Mutating a nanobody against a BFN domain-containing protein

The target is a BFN domain-containing protein from Lactobacillaceae.

Target sequence: MKQVAGTILSIDDGTPSFLVTVDQATGKYGFFNTTVSEDKTALASVLDELHNDLAIDLESLRLSELTTCELDAENISLFVFDHVQVDASLESKASAHGLAFVQGNKLHELFHDVKFDAAPVFD

Starting nanobody, numbered sequentially: EVQLVESGGGLVQPGGSLTLSCAASGFPLSIANMAWYRQAPGKKRELVAFINIGGETAYMDSVKGRFTISRDNAKNSVYLQMNSLRAEDTAVYYCAAYFRATYEDSWGQGTLVTVSS

Backbone model:
């Protein structure tokens, strides 16, 4: 079955943060991922999962980037969304699903698995 | 100085085809991810199709197999080929650009597509 990955970029006062999974045993970060059903597009599958898990208003989301990341030695699509207000309510819902917004400068290992055309520098 | 101008909208019969164009100025298209959105009367704006800098595309379910987004960096333009048009495709179509380096976006003013007998 095909898999697809997603993340949300949030910028607070010029500081970018990304929605990531947090492995409780290792502390390692990953991208949110889900299975693409055969009668849905990868984009629709990611959007549905974000709405179902985080109750995010899909109409407020913007797709800002489509790239590729490596998951289990396979390349899968990575969708990057933005235009989400990150408040305590969203952070609480994210935490309940093993997700967190983490500053980009803490994600260098994760970003090694991503194939950006012109990768931004995060400090 | 960044500007996006959509064109090619108009009246078309169900089952017909139409090509929308988006002319970009003030930046080289090669630095932007591009998308088409649409807004039907009384509805909220929705994503239709997306194309990244490298030419990879994504589509919403409602247009999969009927619409094709493309880019021509030499002409600084993005296109939306719309085939097998239906009444529900009636909307104002907007071109949008996303700039990774600045996290900014830019939007065109839109072009109206009406699908009607």
């Amino acid at each position: 079955m095909k898999q697809v990955a997603g993340t949300i970029l949030s910028i607070d006062d010029g500081t970018p943060s990304f929605l990531v999974t947090v492995d409780q045993a290792t502390g390692k970060y990953g991208f949110f991922n889900t299975t693409v059903s055969e009668d849905k597009t990868a984009l629709a599958s990611v959007l549905d999962e974000l709405h179902n898990d985080l109750a995010i208003d899909l109409e407020s989301l913007r797709l800002s980037e489509l790239t590729t990341c490596e998951l289990d030695a396979e390349n899968i699509s990575l969708f990057v969304f933005d235009h989400v207000q990150v408040d305590a309510s969203l952070e609480s819902k994210a935490s309940a699903h093993g997700l967190a917004f983490v500053q980009g400068n803490k994600l260098h290992e994760l970003f090694h698995d991503v194939k950006f055309d012109a990768a931004p520098v995060f400090d | 100085e960044v500007q996006l101008v959509e064109s090619g909208g108009g009246l078309v019969q169900p089952g017909g085809s139409l090509t929308l164009s988006c002319a970009a100025s003030g930046f080289p298209l090669s630095i932007a991810n591009m998308a088409w959105y649409r807004q039907a009367p009384g509805k909220k704006r929705e994503l239709v199709a997306f194309i990244n800098i490298g030419g990879e595309t994504a589509y919403m379910d409602s247009v999969k197999g009927r619409f094709t987004i493309s880019r021509d960096n030499a002409k600084n333009s993005v296109y939306l080929q719309m085939n097998s048009l239906r009444a529900e495709d009636t909307a104002v179509y907007y071109c949008a650009a996303y700039f990774r380096a600045t996290y900014e976006d830019s939007w065109g003013q839109g072009t109206l597509v009406t699908v009607s007998s």

Every structure and binding outcome here comes from a computed prediction, not a measurement.

The first design carries N33L, in CDR1 of the nanobody, where asparagine hydrogen-bonds to the backbone of target S64 and to target E65, both on a β-strand. The mutation is predicted to weaken binding, so the starting design remains the running best. Leucine rests against E65 but makes neither hydrogen bond. It is close to asparagine in size, which suggests that the cost comes from removing a polar group that pairs with the strand.

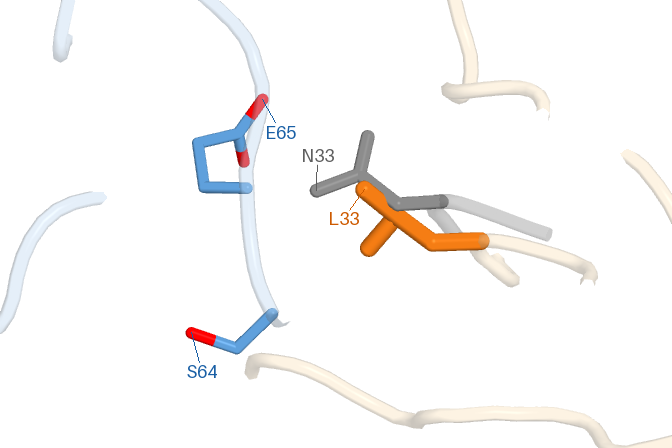
N33L beside target S64 and E65, with the old side chain in gray, the new one in orange and target residues in blue. These views use one predicted model apiece and draw its polar contacts as dashes; the description keeps to bonds found in a majority of the models.

Y59N changes a CDR2 tyrosine whose backbone hydrogen-bonds to T41 in a target loop. Predicted affinity is about the same, and the mutation is not kept. Asparagine makes the same backbone bond, while binder D61 picks up a contact with target A44. A bond made by the main chain can survive a change of side chain, which probably explains the tolerance.

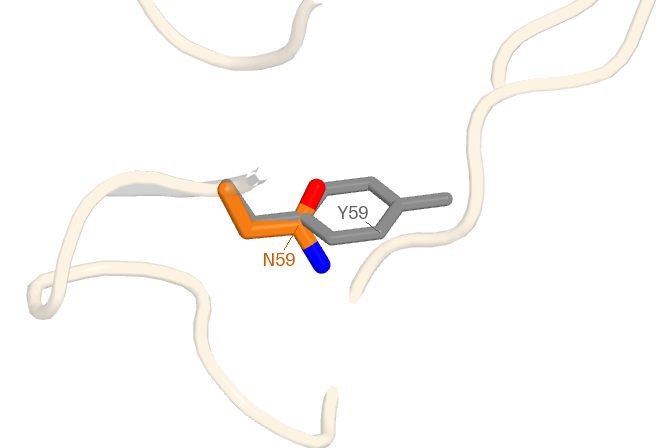
Y59N, with no target residue near enough to be drawn.

Also in CDR2, N52G removes a side chain that hydrogen-bonds to the backbone of target L66. This design scores about level with the running best, which stays in place. Glycine only grazes L66, and binder K44 no longer lies against target E59, but binder N33 and E56 now pack against target E65 and T68, respectively. These contacts may offset the losses, or the original bond may contribute little.

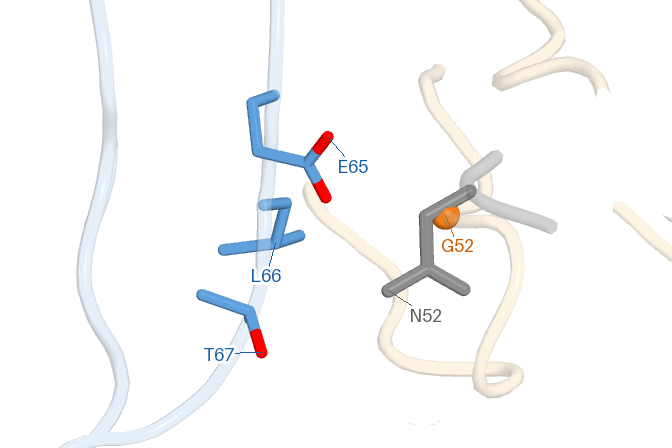
N52G with target E65, L66 and T67.

E104Y puts an aromatic ring in place of a CDR3 glutamate that has only glancing contact with target R62. The result is a predicted loss, and E104 stays. Tyrosine finds no lasting partner on the target. Glutamate may offer a longer-range attraction to the positive R62 or help shape its own loop, but the contacts alone do not explain the result.

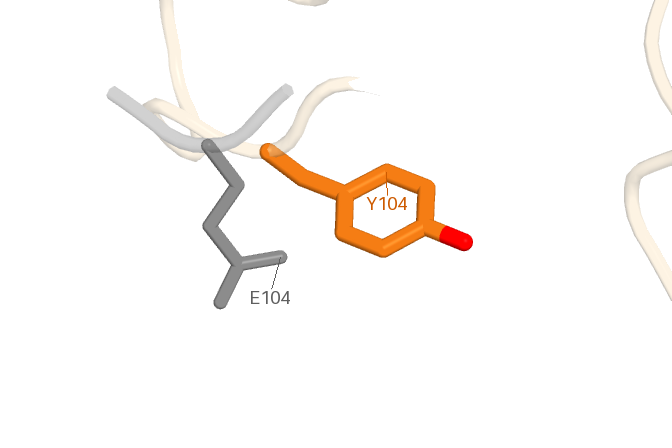
E104Y, with no target residue within drawing range.

The next design, T57F, enlarges a CDR2 threonine that just brushes target L66. Predicted binding is essentially unchanged, and threonine is retained. Phenylalanine touches L66 just as lightly, so the added hydrophobic surface apparently finds nowhere to bury itself.

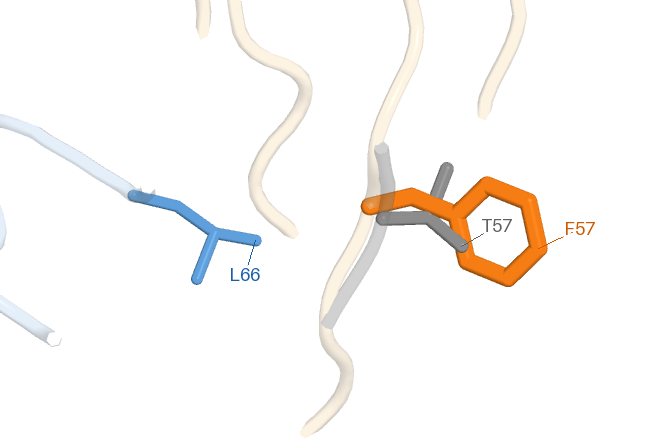
T57F beside target L66.

D105T alters a CDR3 aspartate that lies against target R62 and forms a salt bridge with it. The design scores above the running best and takes its place. Threonine keeps only a faint contact with R62, and binder Y98 loses its hydrogen bond to target D82, so no new contact accounts for the predicted gain. One possibility is that aspartate sits uncomfortably near the acidic D82, and that repulsion and the cost of shedding water outweigh its salt bridge.

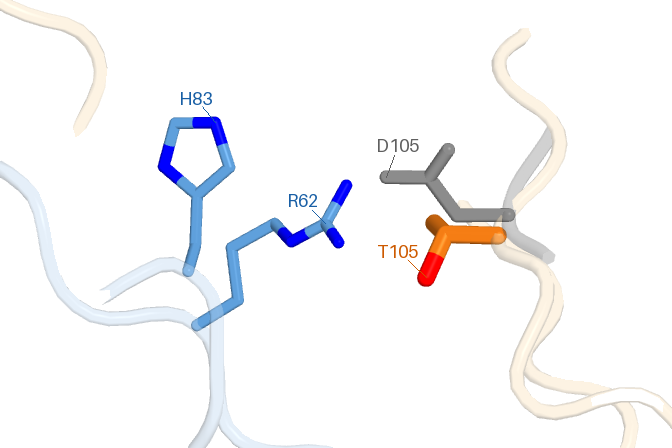
D105T with target R62 and H83.

On this new background, T105W exchanges the threonine, with its marginal contact to target R62, for the largest aromatic side chain. Predicted affinity is higher, and this design becomes the running best. Tryptophan spreads across target R62, L63, S64 and D82, and hydrogen-bonds to D82. Elsewhere, binder D61 settles against target T41, while binder A58 loses its packing with target F79 and binder Y59 its backbone bond to T41. The indole probably suits this spot because it offers both a broad face to cover the strand and an NH group to pair with an acid.

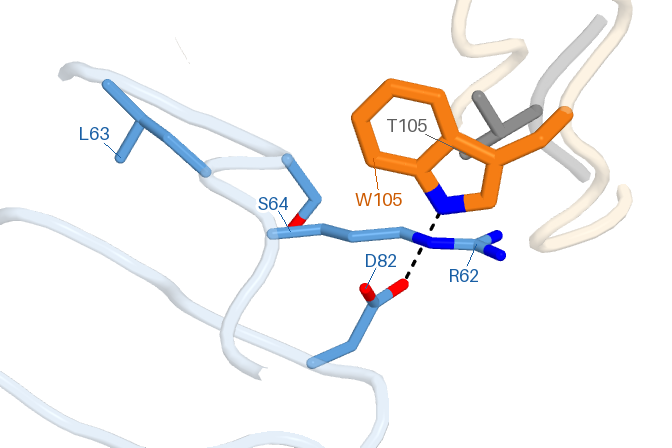
T105W with target R62, L63, S64 and D82.

W105R replaces that tryptophan, which covers target R62 to S64 and bonds to target D82, with a flexible, positively charged side chain. There is no clear predicted gain or loss, and W105 is carried forward. Arginine forms a salt bridge with D82, hydrogen-bonds to the backbone of target L63 and lies against R62 despite their like charges. Binder A58 also regains its contact with target F79. Tryptophan and arginine are both long enough to reach D82 and able to donate a hydrogen bond, which may be why they fare alike.

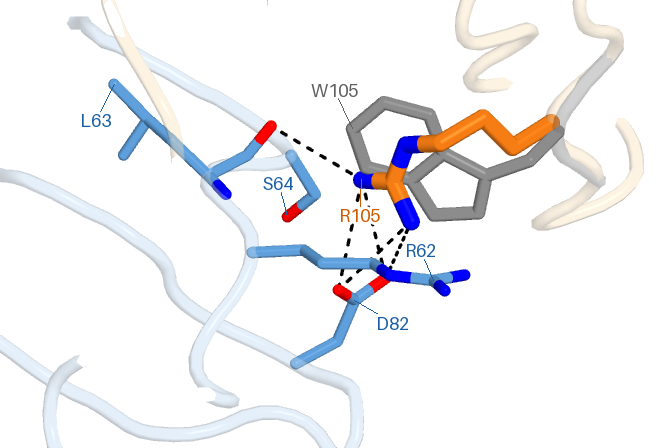
W105R among target R62, L63, S64 and D82.

R100G strips the side chain from a CDR3 arginine that forms a salt bridge with target E65 and packs against target F116. The predicted loss is large, and R100 stays. Glycine is left with a slight touch on target P120, the nanobody shifts on the target, and binder D61 no longer packs against target T41. Arginine likely anchors the loop through both its charge and its long hydrocarbon stem, although the extra flexibility of glycine could also contribute.

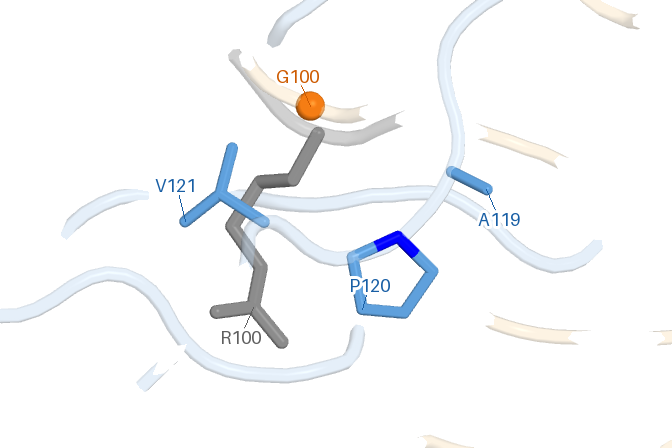
R100G with target A119, P120 and V121, the earlier binder superimposed on the new pose.

N33H introduces an imidazole ring at the CDR1 position that hydrogen-bonds to target E65 and the backbone of target S64. This design scores far below the running best and is set aside. Histidine holds no stable contact with the target, the binder moves, and its K64 comes away from target T41. Since histidine can form hydrogen bonds, polarity alone seems insufficient here. The ring is probably too bulky, or wrongly shaped, to meet the strand as asparagine does.

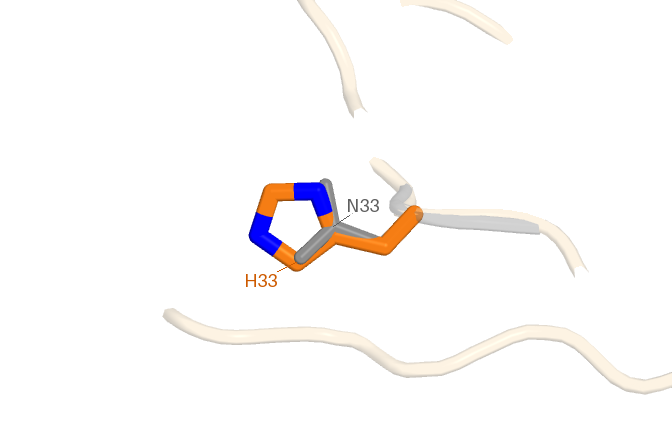
N33H, with the earlier binder superimposed on the new pose and no target residue close enough to show.

T57F is now made in the design containing W105, where the CDR2 threonine still only skims target L66. Predicted affinity hardly moves, and the running best stands. The ring again makes no more than a light contact with L66. Agreement across both backgrounds suggests that this position lies at the rim of the interface.

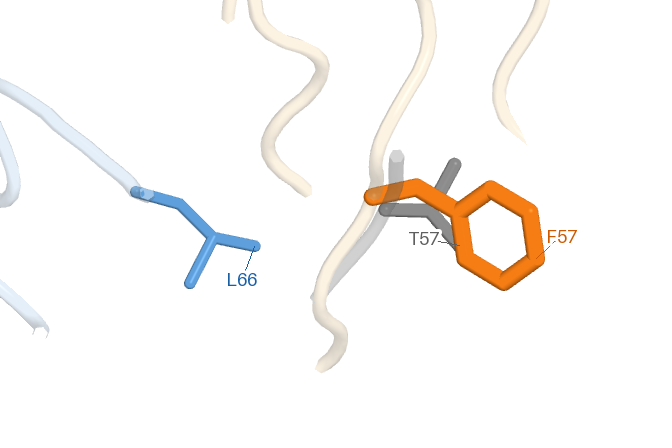
T57F in the W105 background, next to target L66.

N33S shortens the CDR1 asparagine that bonds to the target's S64 backbone and to its E65. The design scores on a par with the running best, so N33 is retained. Serine keeps the bond to S64 and gives up the one to E65, against which binder Y98 now packs. Leucine and histidine both lose the S64 bond and both lower predicted affinity, so the likely requirement is a small polar side chain that can reach this backbone.

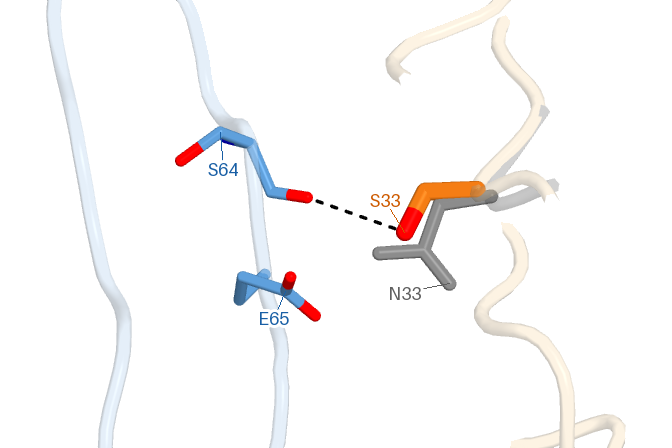
N33S with target S64 and E65.

F50L changes a CDR2 phenylalanine whose ring lies along target L63, S64, E65 and L66. The mutation is predicted to weaken binding greatly and is dropped. Leucine retains only the contact with L63, and the binder changes position. Hydrophobic character alone appears unable to replace a flat ring that spans this length of strand.

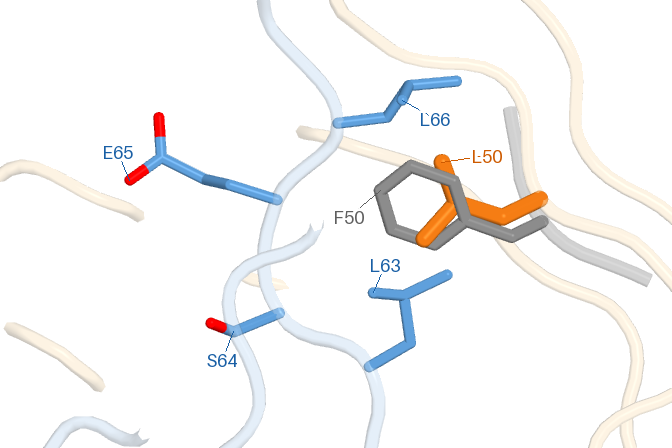
F50L with target L63, S64, E65 and L66.

F50Y adds a hydroxyl to the tip of the same ring, which covers the target strand from L63 to L66. Predicted affinity is far lower, and phenylalanine stays. The binder is displaced, with tyrosine resting on target A119 instead. Binder M60 loses target L43 and L47, and binder D61 its packing on target T41, although binder R100 gains packing against target E65. The original site probably has no room for the hydroxyl, or no partner to satisfy it once buried.

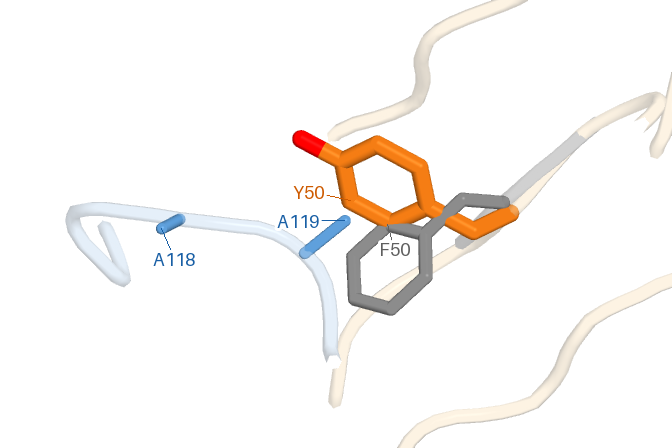
F50Y with target A118 and A119, the earlier binder overlaid on the new pose.

With F50V, a short, branched side chain replaces the ring lying over target L63 to L66. This brings a large predicted loss, leaving the running best as it is. Valine reaches only L63. New packing of binder A58 on target F79 and of binder R100 on target E65 does not compensate, presumably because, as with leucine, much of the strand is left uncovered.

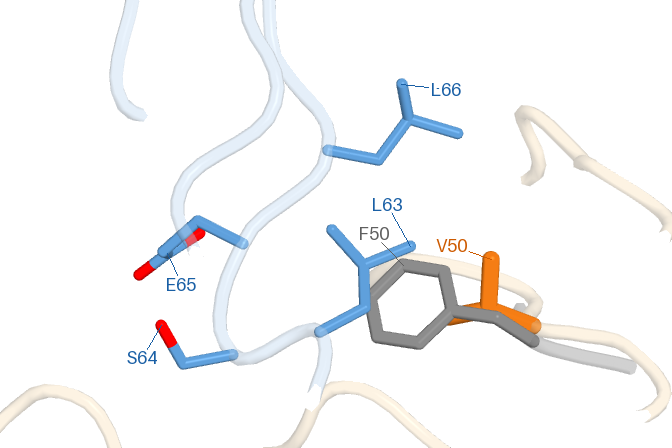
F50V beside target L63, S64, E65 and L66.

F50N offers the same target stretch, L63 to L66, a polar amide in place of the phenyl ring. The design scores far below the running best and is discarded. No reliable arrangement of the complex emerges, so its contacts cannot be described. Taken together, the mutations at this position suggest a need for both the shape and the nonpolar surface of phenylalanine.

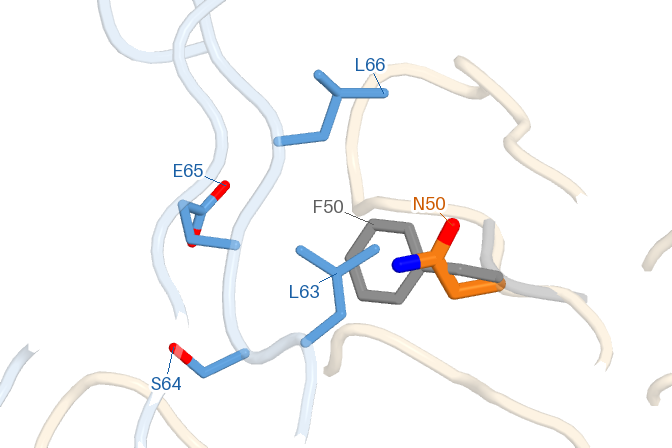
F50N overlaid on the earlier design's pose, with target L63, S64, E65 and L66.

F27I changes a CDR1 phenylalanine that has no persistent contact with the target. The predicted effect is neutral, and the mutation is not adopted. Isoleucine likewise has no steady partner, although binder Y98 and R100 both gain packing against target E65. The position probably lies outside the working interface, where this hydrophobic exchange matters little.

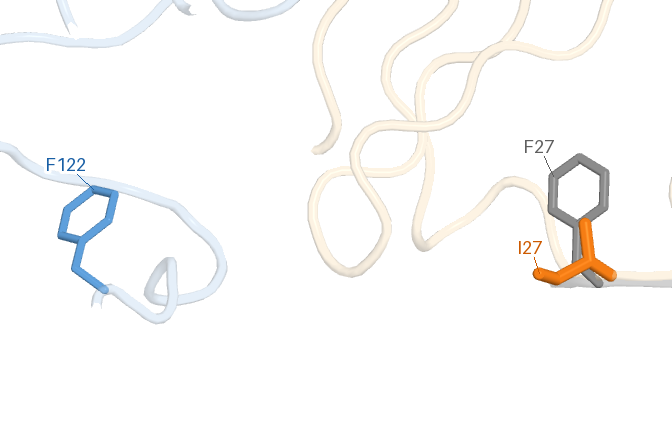
F27I with target F122.

Y59F removes the hydroxyl from a CDR2 tyrosine that, in the running best, only lightly touches target T41 and L43. Predicted affinity stays much the same, and Y59 remains. Phenylalanine grazes the same residues. Along with the earlier asparagine variant, this suggests that neither the hydroxyl nor the ring contributes much.

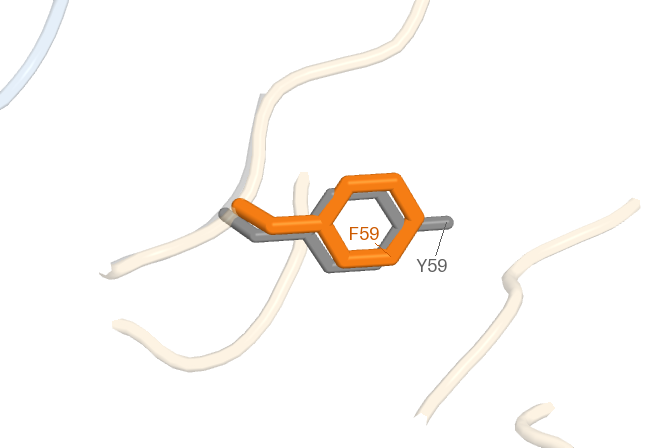
Y59F, with no target residue close enough to appear.

The best design overall differs from the start only by D105W, reached through D105T and then T105W. Its predicted affinity is far higher than that of the starting nanobody, and its interface is modelled with confidence.

Final sequence: EVQLVESGGGLVQPGGSLTLSCAASGFPLSIANMAWYRQAPGKKRELVAFINIGGETAYMDSVKGRFTISRDNAKNSVYLQMNSLRAEDTAVYYCAAYFRATYEWSWGQGTLVTVSS

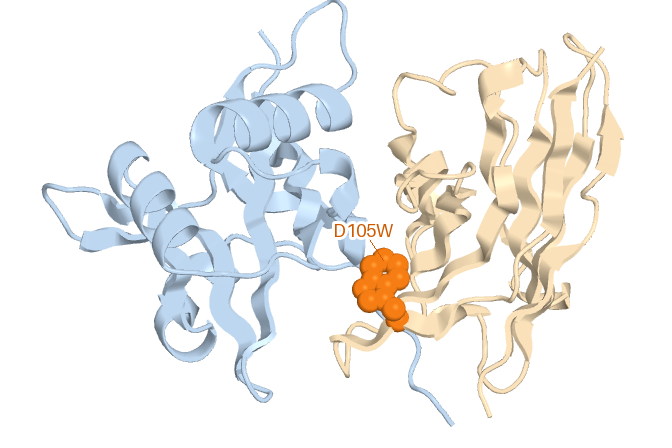
The whole final complex, with the target in pale blue, the binder in pale orange and the side chain introduced by D105W as orange spheres.

The predictions favor a binder that covers the target strand from R62 to L66 and supplies partners for the target's acidic E65 and D82. Binder position 50 calls for phenylalanine along that strand. Position 33 needs a small polar residue, asparagine or serine, that bonds to the target's S64 backbone. Position 100 favors arginine, bridging to target E65 and lying against target F116, though only glycine is compared with it. Position 105 does best with a long hydrogen-bond donor that reaches target D82, either tryptophan or arginine.

Around this core, the final model places binder M60 on target L43 and L47, binder D61 on target T41, and binder Y103 on target L9, I11 and P16. The binder's framework residues Y37, L47 and W107 also meet the central strand. None of these is mutated, so their individual importance is unknown. Binder positions 27, 52, 57 and 59 accept the mutations tried without a predicted gain. In the binder, the predictions argue against shrinking F50 or adding a hydroxyl to it, placing leucine or histidine at 33, removing the R100 side chain, exchanging E104 for tyrosine, and keeping aspartate at 105, even though it makes a salt bridge there.